Sequential edits to a minibinder against ribosomal protein uL10

The target is large ribosomal subunit protein uL10.

Target sequence: MALLIEDKKQIVAEVSEIASTAFAAVVADYQGLTVEQLTTLRVEARKLGVATRVVRNTLAKRALQDTPFSILNDDLVGPTILAFSTSEDDMGAAARLFEEFAKTNKVFELKAAAFEGKLYQGADVSVIANLPNQEKALTMLASVLQAPVSKLGRLITALKEKNESEAA

Starting binder: DEELIRLLKYLQENKEHMPTEKEFRKFMLDLLEQTGNKEGYERFKKMSSFEVEILRLTVRMLLYWFNKEQ

Modelled complex:
């Protein structure tokens, strides 16, 4: 069914606004999901603060045009659903949601994710799904550097204070 | 200590152009070797491309959080 031009402009504006505040975007093929399964996905997205939208691909491409997520354009093929991570506390939430949903809903196929201006396709989307929160990030870095987590926290704070004084 | 400071300075100097995985690997291996962190060097050397990519993005996210708490 064709949308009115005004309806199309509204959809583009809504998606573009979400994308402008997002840290990550994920694209998946939802073909074969029932309405009940899609509803379940949207309920779980709401719990995580993840914005999800089913949008015609041409409208999605227009919405993402002036955002860092335009690199997803070639993956906006077929029946796709978009998810956006908008919380800085959980930048991987959208990818993690989609990855977990795919584990129990085999027809749901992850296509791509965009993060920090880089495109992750197919199995590589799992990189974004496994991004840590701040506490886990410090633990991960401490493990690589063979340093206590508390020492890293104090050093990061000290560097922040030094940088502020030099910038002034 | 020295390792963290050098890592953060490297990432801040490259904040407009995220270093590639290859560039990040080279930097990390050189850093761990030059600071005498032999155990860290061997552990990092064994990390998969998947794990290195997560770490690369993770350090970038730490810089974001670090700079935002102004």
């Amino acid at each position: 069914m064709a949308l009115l031009i005004e309806d199309k402009k509204q959809i583009v504006a809504e998606v573009s606004e979400i994308a402008s505040t997002a840290f990550a975007a994920v694209v998946a093929d939802y073909q074969g999901l029932t309405v009940e399964q899609l509803t379940t996905l949207r309920v779980e997205a709401r719990k995580l603060g993840v914005a999800t939208r089913v949008v015609r691909n041409t409208l999605a491409k227009r919405a993402l045009q002036d955002t860092p997520f335009s690199i997803l354009n070639d993956d906006l093929v077929g029946p796709t659903i978009l998810a956006f991570s908008t919380s800085e506390d959980d930048m991987g939430a959208a990818a993690r949601l989609f990855e977990e949903f795919a584990k129990t809903n085999k027809v749901f196929e992850l296509k791509a994710a965009a993060f920090e201006g880089k495109l992750y396709q197919g199995a590589d989307v799992s990189v974004i799904a496994n991004l840590p929160n701040q506490e886990k990030a410090l633990t991960m870095l401490a493990s690589v550097l063979q340093a206590p987590v508390s020492k890293l926290g104090r050093l990061i704070t000290a560097l922040k204070e030094k940088n502020e004084s030099e910038a002034a | 200590d020295e390792e963290l400071i050098r890592l953060l300075k490297y990432l801040q100097e490259n904040k407009e152009h995220m270093p590639t995985e290859k560039e990040f690997r080279k930097f990390m291996l050189d850093l761990l070797e030059q600071t005498g962190n032999k155990e860290g060097y061997e552990r990092f050397k064994k990390m998969s491309s998947f794990e290195v990519e997560i770490l690369r993005l993770t350090v970038r996210m730490l810089l974001y959080w670090f700079n935002k708490e102004q």

All structures and binding effects described here are computed predictions, not measurements.

Step 1. Q12->H + N37->H + W65->H is applied to the starting binder, the first reference. Q12 grazes target N163, N37 hydrogen-bonds to the target L145 backbone, and W65 contacts target E88, M91, N133 and Q134. The variant scores far below the reference. H12 bonds to N163, but H37 loses its bond and H65 leaves M91 and N133. Either loss could be responsible.

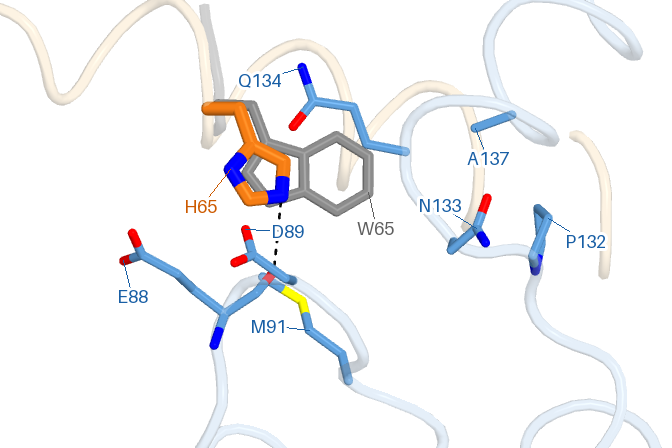
W65->H near target E88, M91 and Q134, with the old side chain gray, the new one orange and target residues blue. In every panel, a dashed line is a polar contact in that particular model; the description keeps to bonds found in a majority of the models.

Step 2. L62->V + Y64->L + F66->D alters helix 4, where L62 meets target A137, L138 and L141, Y64 meets target F23, E88 and M91, and F66 meets target I156, L159 and K160. Predicted binding is much worse. V62 no longer reaches L141, and L64 and D66 make only glancing contacts, suggesting that too much hydrophobic packing is lost.

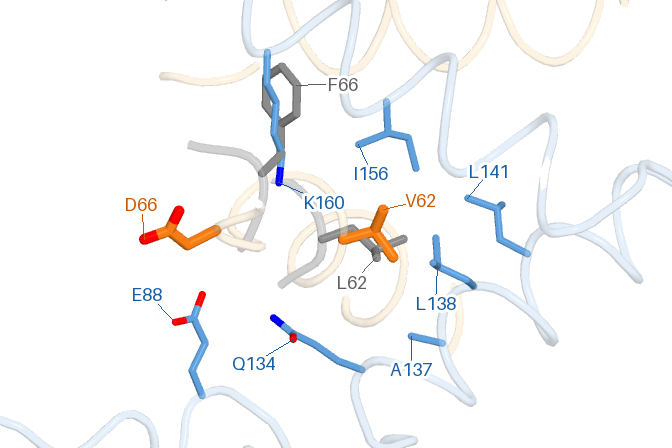
L62->V and F66->D among target A137, L138, L141 and K160.

Step 3. In L4->I + R43->K + F66->H, L4 initially lies against target L152 and L155, R43 hydrogen-bonds to target S143, and F66 sits as above. The set is predicted to be neutral and is not kept. I4 retains L155, K43 still bonds to S143, and H66 retains I156, which apparently suffices.

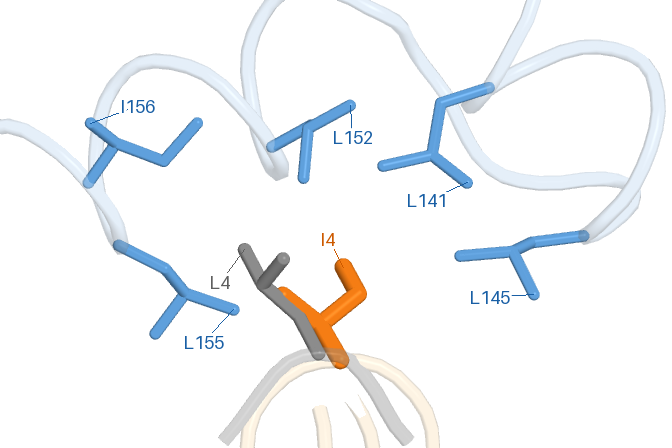
L4->I beside target L152 and L155.

Step 4. E53->I + M61->V + F66->W replaces F66 again, along with E53, which forms a salt bridge with target K118 and a hydrogen bond with target Y120, and M61, which contacts target M91, F115 and L131. The result is far inferior by the score. The binder cannot be placed reliably, so contacts cannot identify the cause.

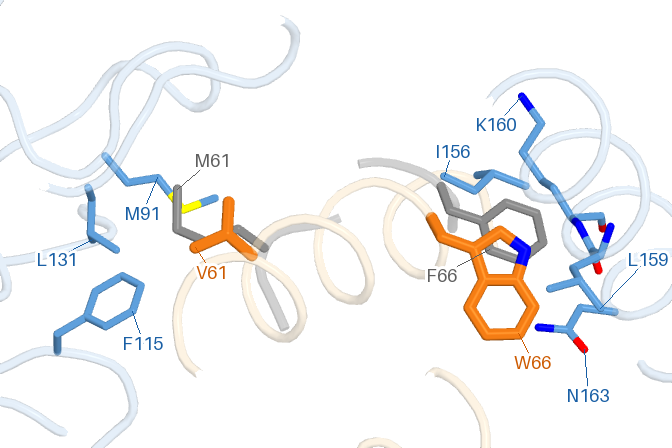
M61->V and F66->W with target M91, F115, I156 and L159.

Step 5. E3->S + E39->K + F66->H changes F66 and two glutamates, E3 skimming target L145 and E39 resting on target Q146. The variant scores level with the reference, which stands. S3 and K39 keep those contacts, and H66 meets target K160. Phenylalanine appears dispensable at 66.

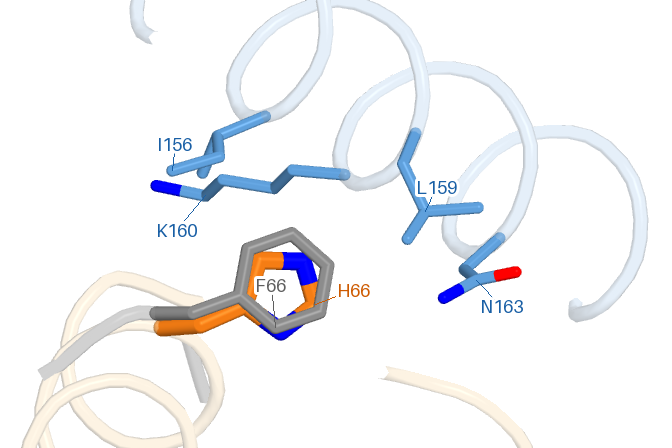
F66->H near target I156, L159 and K160.

Step 6. L31->F + F44->I + I54->T spans three helices. L31 has no consistent partner, F44 grazes target V144, and I54 lies against target V127 and M140. The combination is predicted to be beneficial and becomes the reference. I44 settles against V144, while F31 brushes target L145 and T54 lightly meets target V127, N130 and L131. A closer fit at 44 may help, but no edit is isolated.

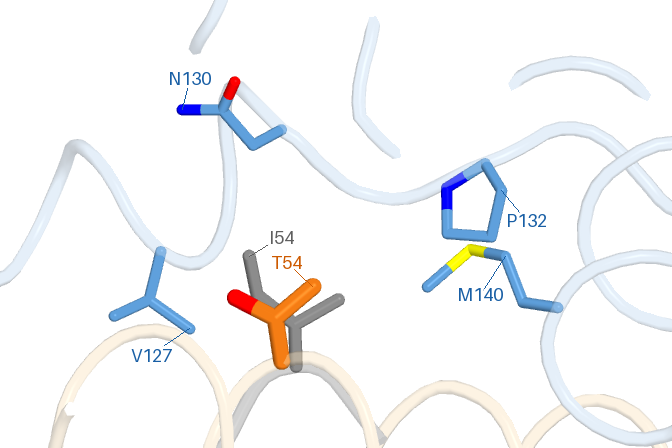
I54->T among target V127, N130 and M140.

Step 7. Before L32->F + R56->Y + N67->Y, L32 skims target V144 and L145, R56 hydrogen-bonds to target Y120 near K118, and N67 skims target K160 and N163. This variant is expected to be a much weaker binder. F32 and Y67 engage their neighbours more closely, but Y56 disengages, and binder N37 and I44 lose their contacts with L145 and V144. The added bulk may disturb the existing fit.

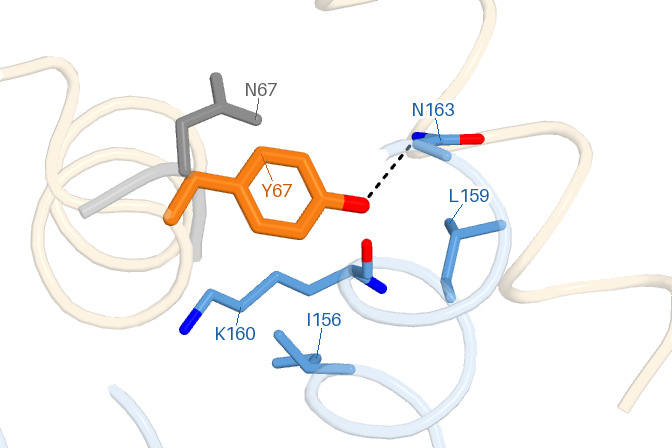
N67->Y beside target K160 and N163.

Step 8. E53->R reverses the charge facing target K118 and Y120. The edit is predicted to be strongly deleterious. R53 forms a salt bridge with target D124 instead, which apparently cannot replace the glutamate's two polar partners.

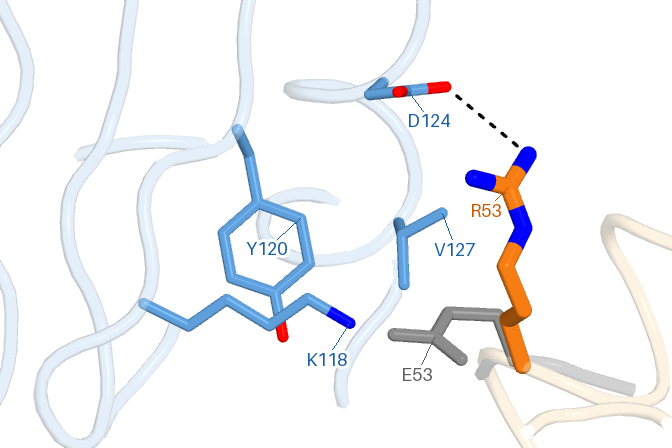
E53->R with target K118, Y120 and D124.

Step 9. E53->L puts a hydrophobic side chain at the same target K118 and Y120 site. It scores far below the reference, and no reliable binding geometry emerges. Together with arginine, this suggests that the carboxylate itself matters.

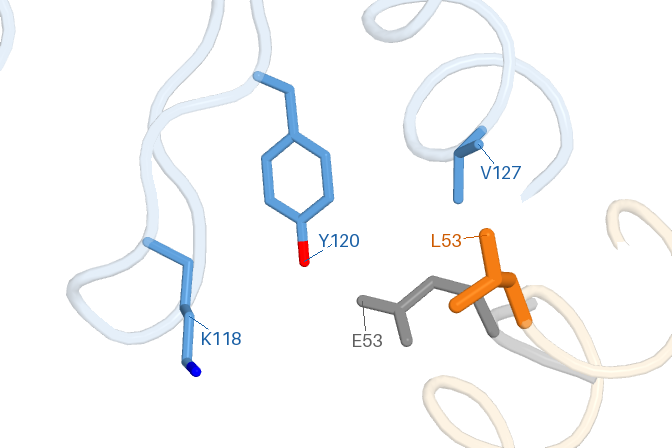
E53->L near target K118, Y120 and V127.

Step 10. F50->K replaces a helix 4 ring lying across target S126, V127 and N130. The variant is predicted to bind better and becomes the reference. K50 keeps V127 and hydrogen-bonds to the target A123 backbone, plausibly because lysine combines a greasy stem with a polar tip. The binder also repositions, bringing helix 1 against target L138, S150 and G153, so the gain may not be purely local.

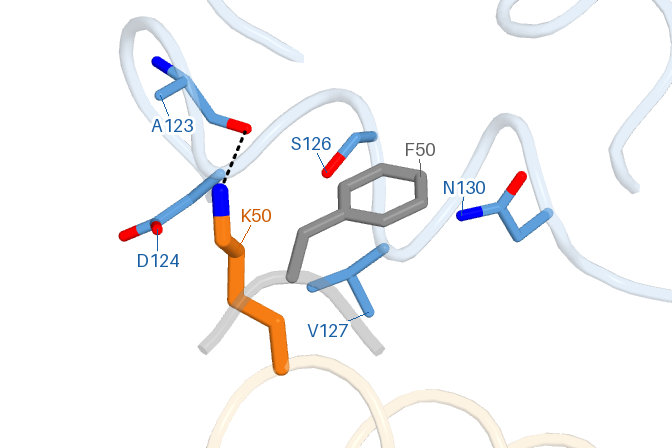
F50->K among target A123, S126, V127 and N130.

Step 11. R6->L edits a helix 1 residue that touches target G153 and hydrogen-bonds to target T157. The score hardly moves, and R6 stays. L6 keeps only G153, implying that the bond adds little.

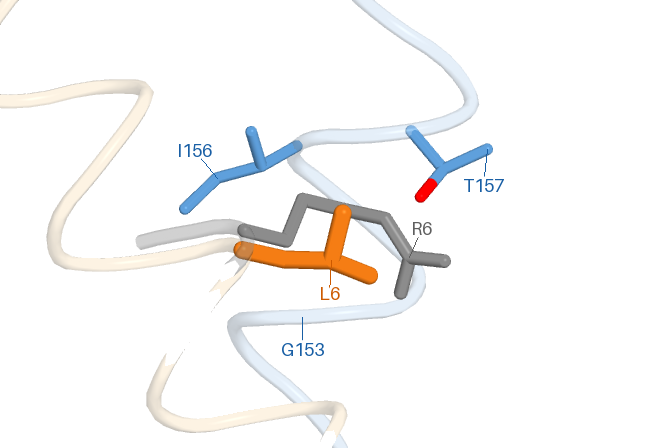
R6->L beside target G153 and T157.

Step 12. E39->Q removes a helix 3 charge next to target Q146. It is predicted to be neutral and is not adopted. Q39 makes the same contact, as lysine did earlier, so charge seems unimportant here.

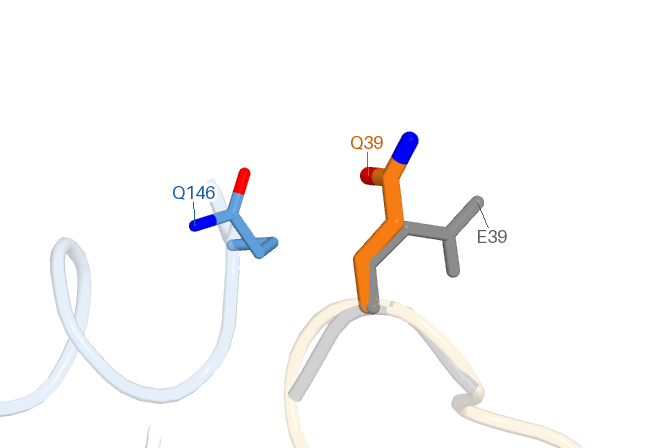
E39->Q at target Q146, with the old binder overlaid on the new pose.

Step 13. E3->P + R6->L + N37->D repeats the R6 edit while changing E3, against target S150 and G153, and loop residue N37, bonded to the target L145 backbone. Predicted binding is about unchanged, and the reference stands. P3 meets target V149, L6 keeps G153, and D37 bonds to the backbone of target Q146 and A147. These new contacts may offset those lost.

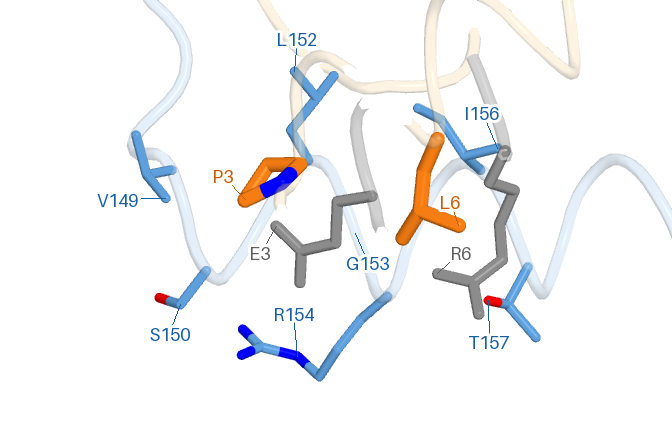
E3->P and R6->L near target V149, S150, G153 and T157.

Step 14. L7->M + R56->K + L57->I involves L7, against target L152 and I156, R56, near target K118, and L57, against target F115 and L131. By the score, the variant is far inferior. K56 and I57 keep the same neighbours, but M7 only grazes target L145, and other helix 1 contacts rearrange. That disruption is a possible cause, though the edits are not separated.

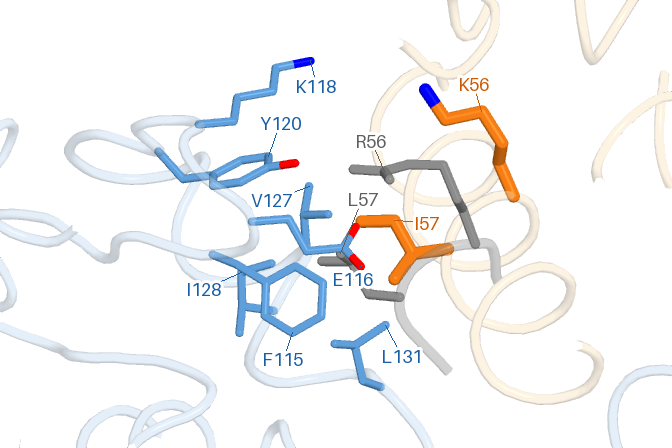
L57->I and R56->K with target F115, K118 and L131.

Step 15. T58->F enlarges a helix 4 residue nestled among target P132, A137 and M140. A much weaker binder is expected. F58 keeps these partners and adds target L131, but the binder moves and helix 1 loses contacts. The site probably lacks room for a ring.

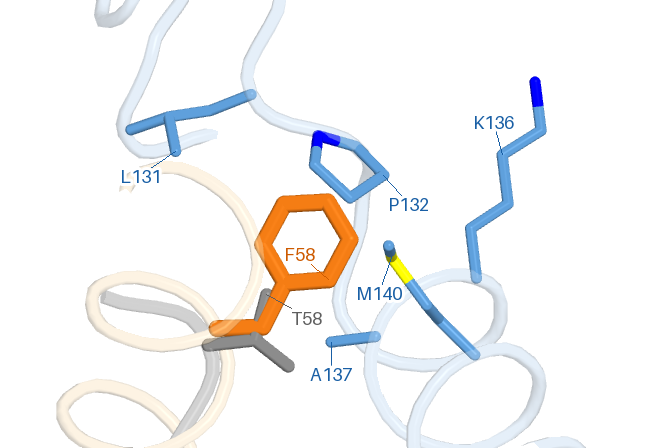
T58->F among target P132, A137 and M140, with the old binder overlaid on the new pose.

Step 16. R6->F places a ring where arginine meets target G153 and T157. It scores about the same as the reference and is not retained. F6 turns to target I156 and K160, again suggesting a tolerant position.

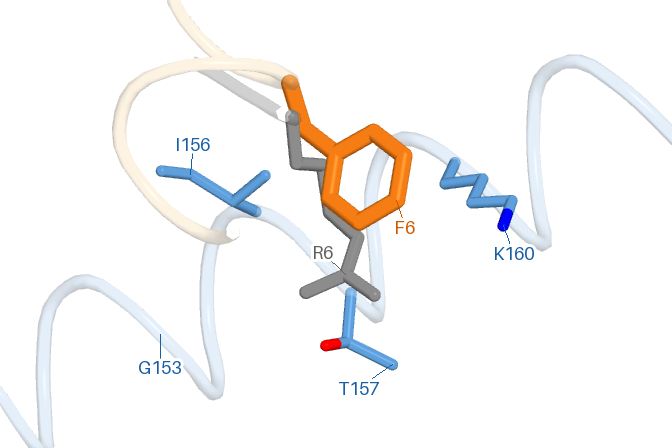
R6->F near target G153, I156 and K160.

Step 17. T54->M replaces a threonine that now hydrogen-bonds to the target V127 backbone and touches target N130 and L131. The variant is predicted to bind worse. M54 contacts all three, but the bond disappears and the binder is displaced. A small polar residue seems preferable, consistent with step 6.

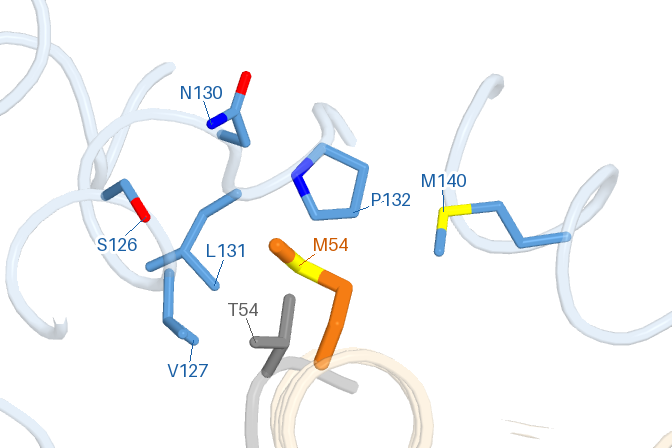
T54->M among target V127, N130 and L131.

Step 18. E53->R is tested again, now with K50 present and E53 still paired with target K118 and Y120. It scores far below the reference. R53 again trades those partners for target D124, and the binder repositions, reinforcing the inferred need for an acid here.

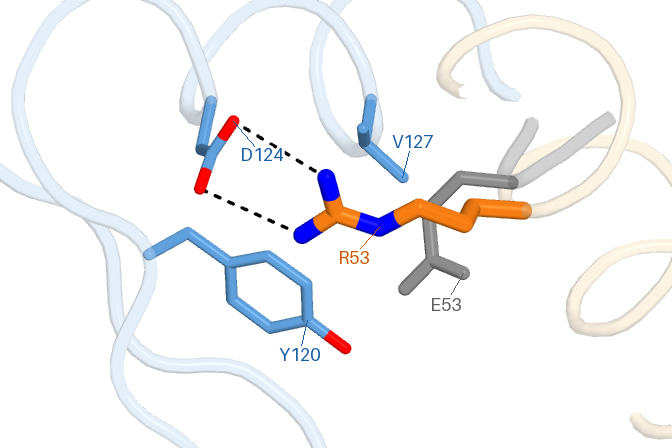
E53->R with target Y120, D124 and V127, the old binder overlaid on the new pose.

The best design carries L31->F + F44->I + F50->K + I54->T. It scores far above the starting binder, and its interface is modelled with confidence.

Final binder: DEELIRLLKYLQENKEHMPTEKEFRKFMLDFLEQTGNKEGYERIKKMSSKEVETLRLTVRMLLYWFNKEQ

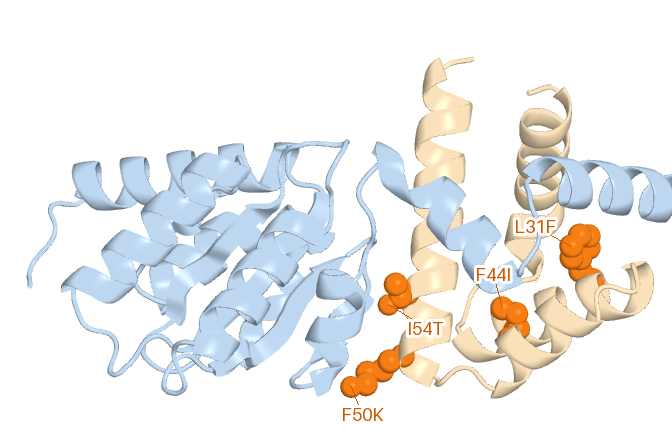
The final complex, with the target pale blue, the binder pale orange and side chains that differ from the start as orange spheres.

The predictions favor an interface built on binder helix 4. The clearest preferences are glutamate at 53 for target K118 and Y120, lysine over phenylalanine at 50, a small hydrogen-bonding residue at 54 and a compact one at 58. Hydrophobic L57, M61 and L62 and aromatic Y64 and W65 cover the target surface around M91, F115, L131 and A137, although their support comes only from combined edits. Likewise, binder L7 and F31 supply hydrophobic contact to target I156, and binder I44 to target V144 and L145.

Binder positions 6 and 39 appear tolerant. The predictions disfavor a basic or hydrophobic residue at 53, methionine at 54, a ring at 58, and shrinking 62, 64 and 66 together.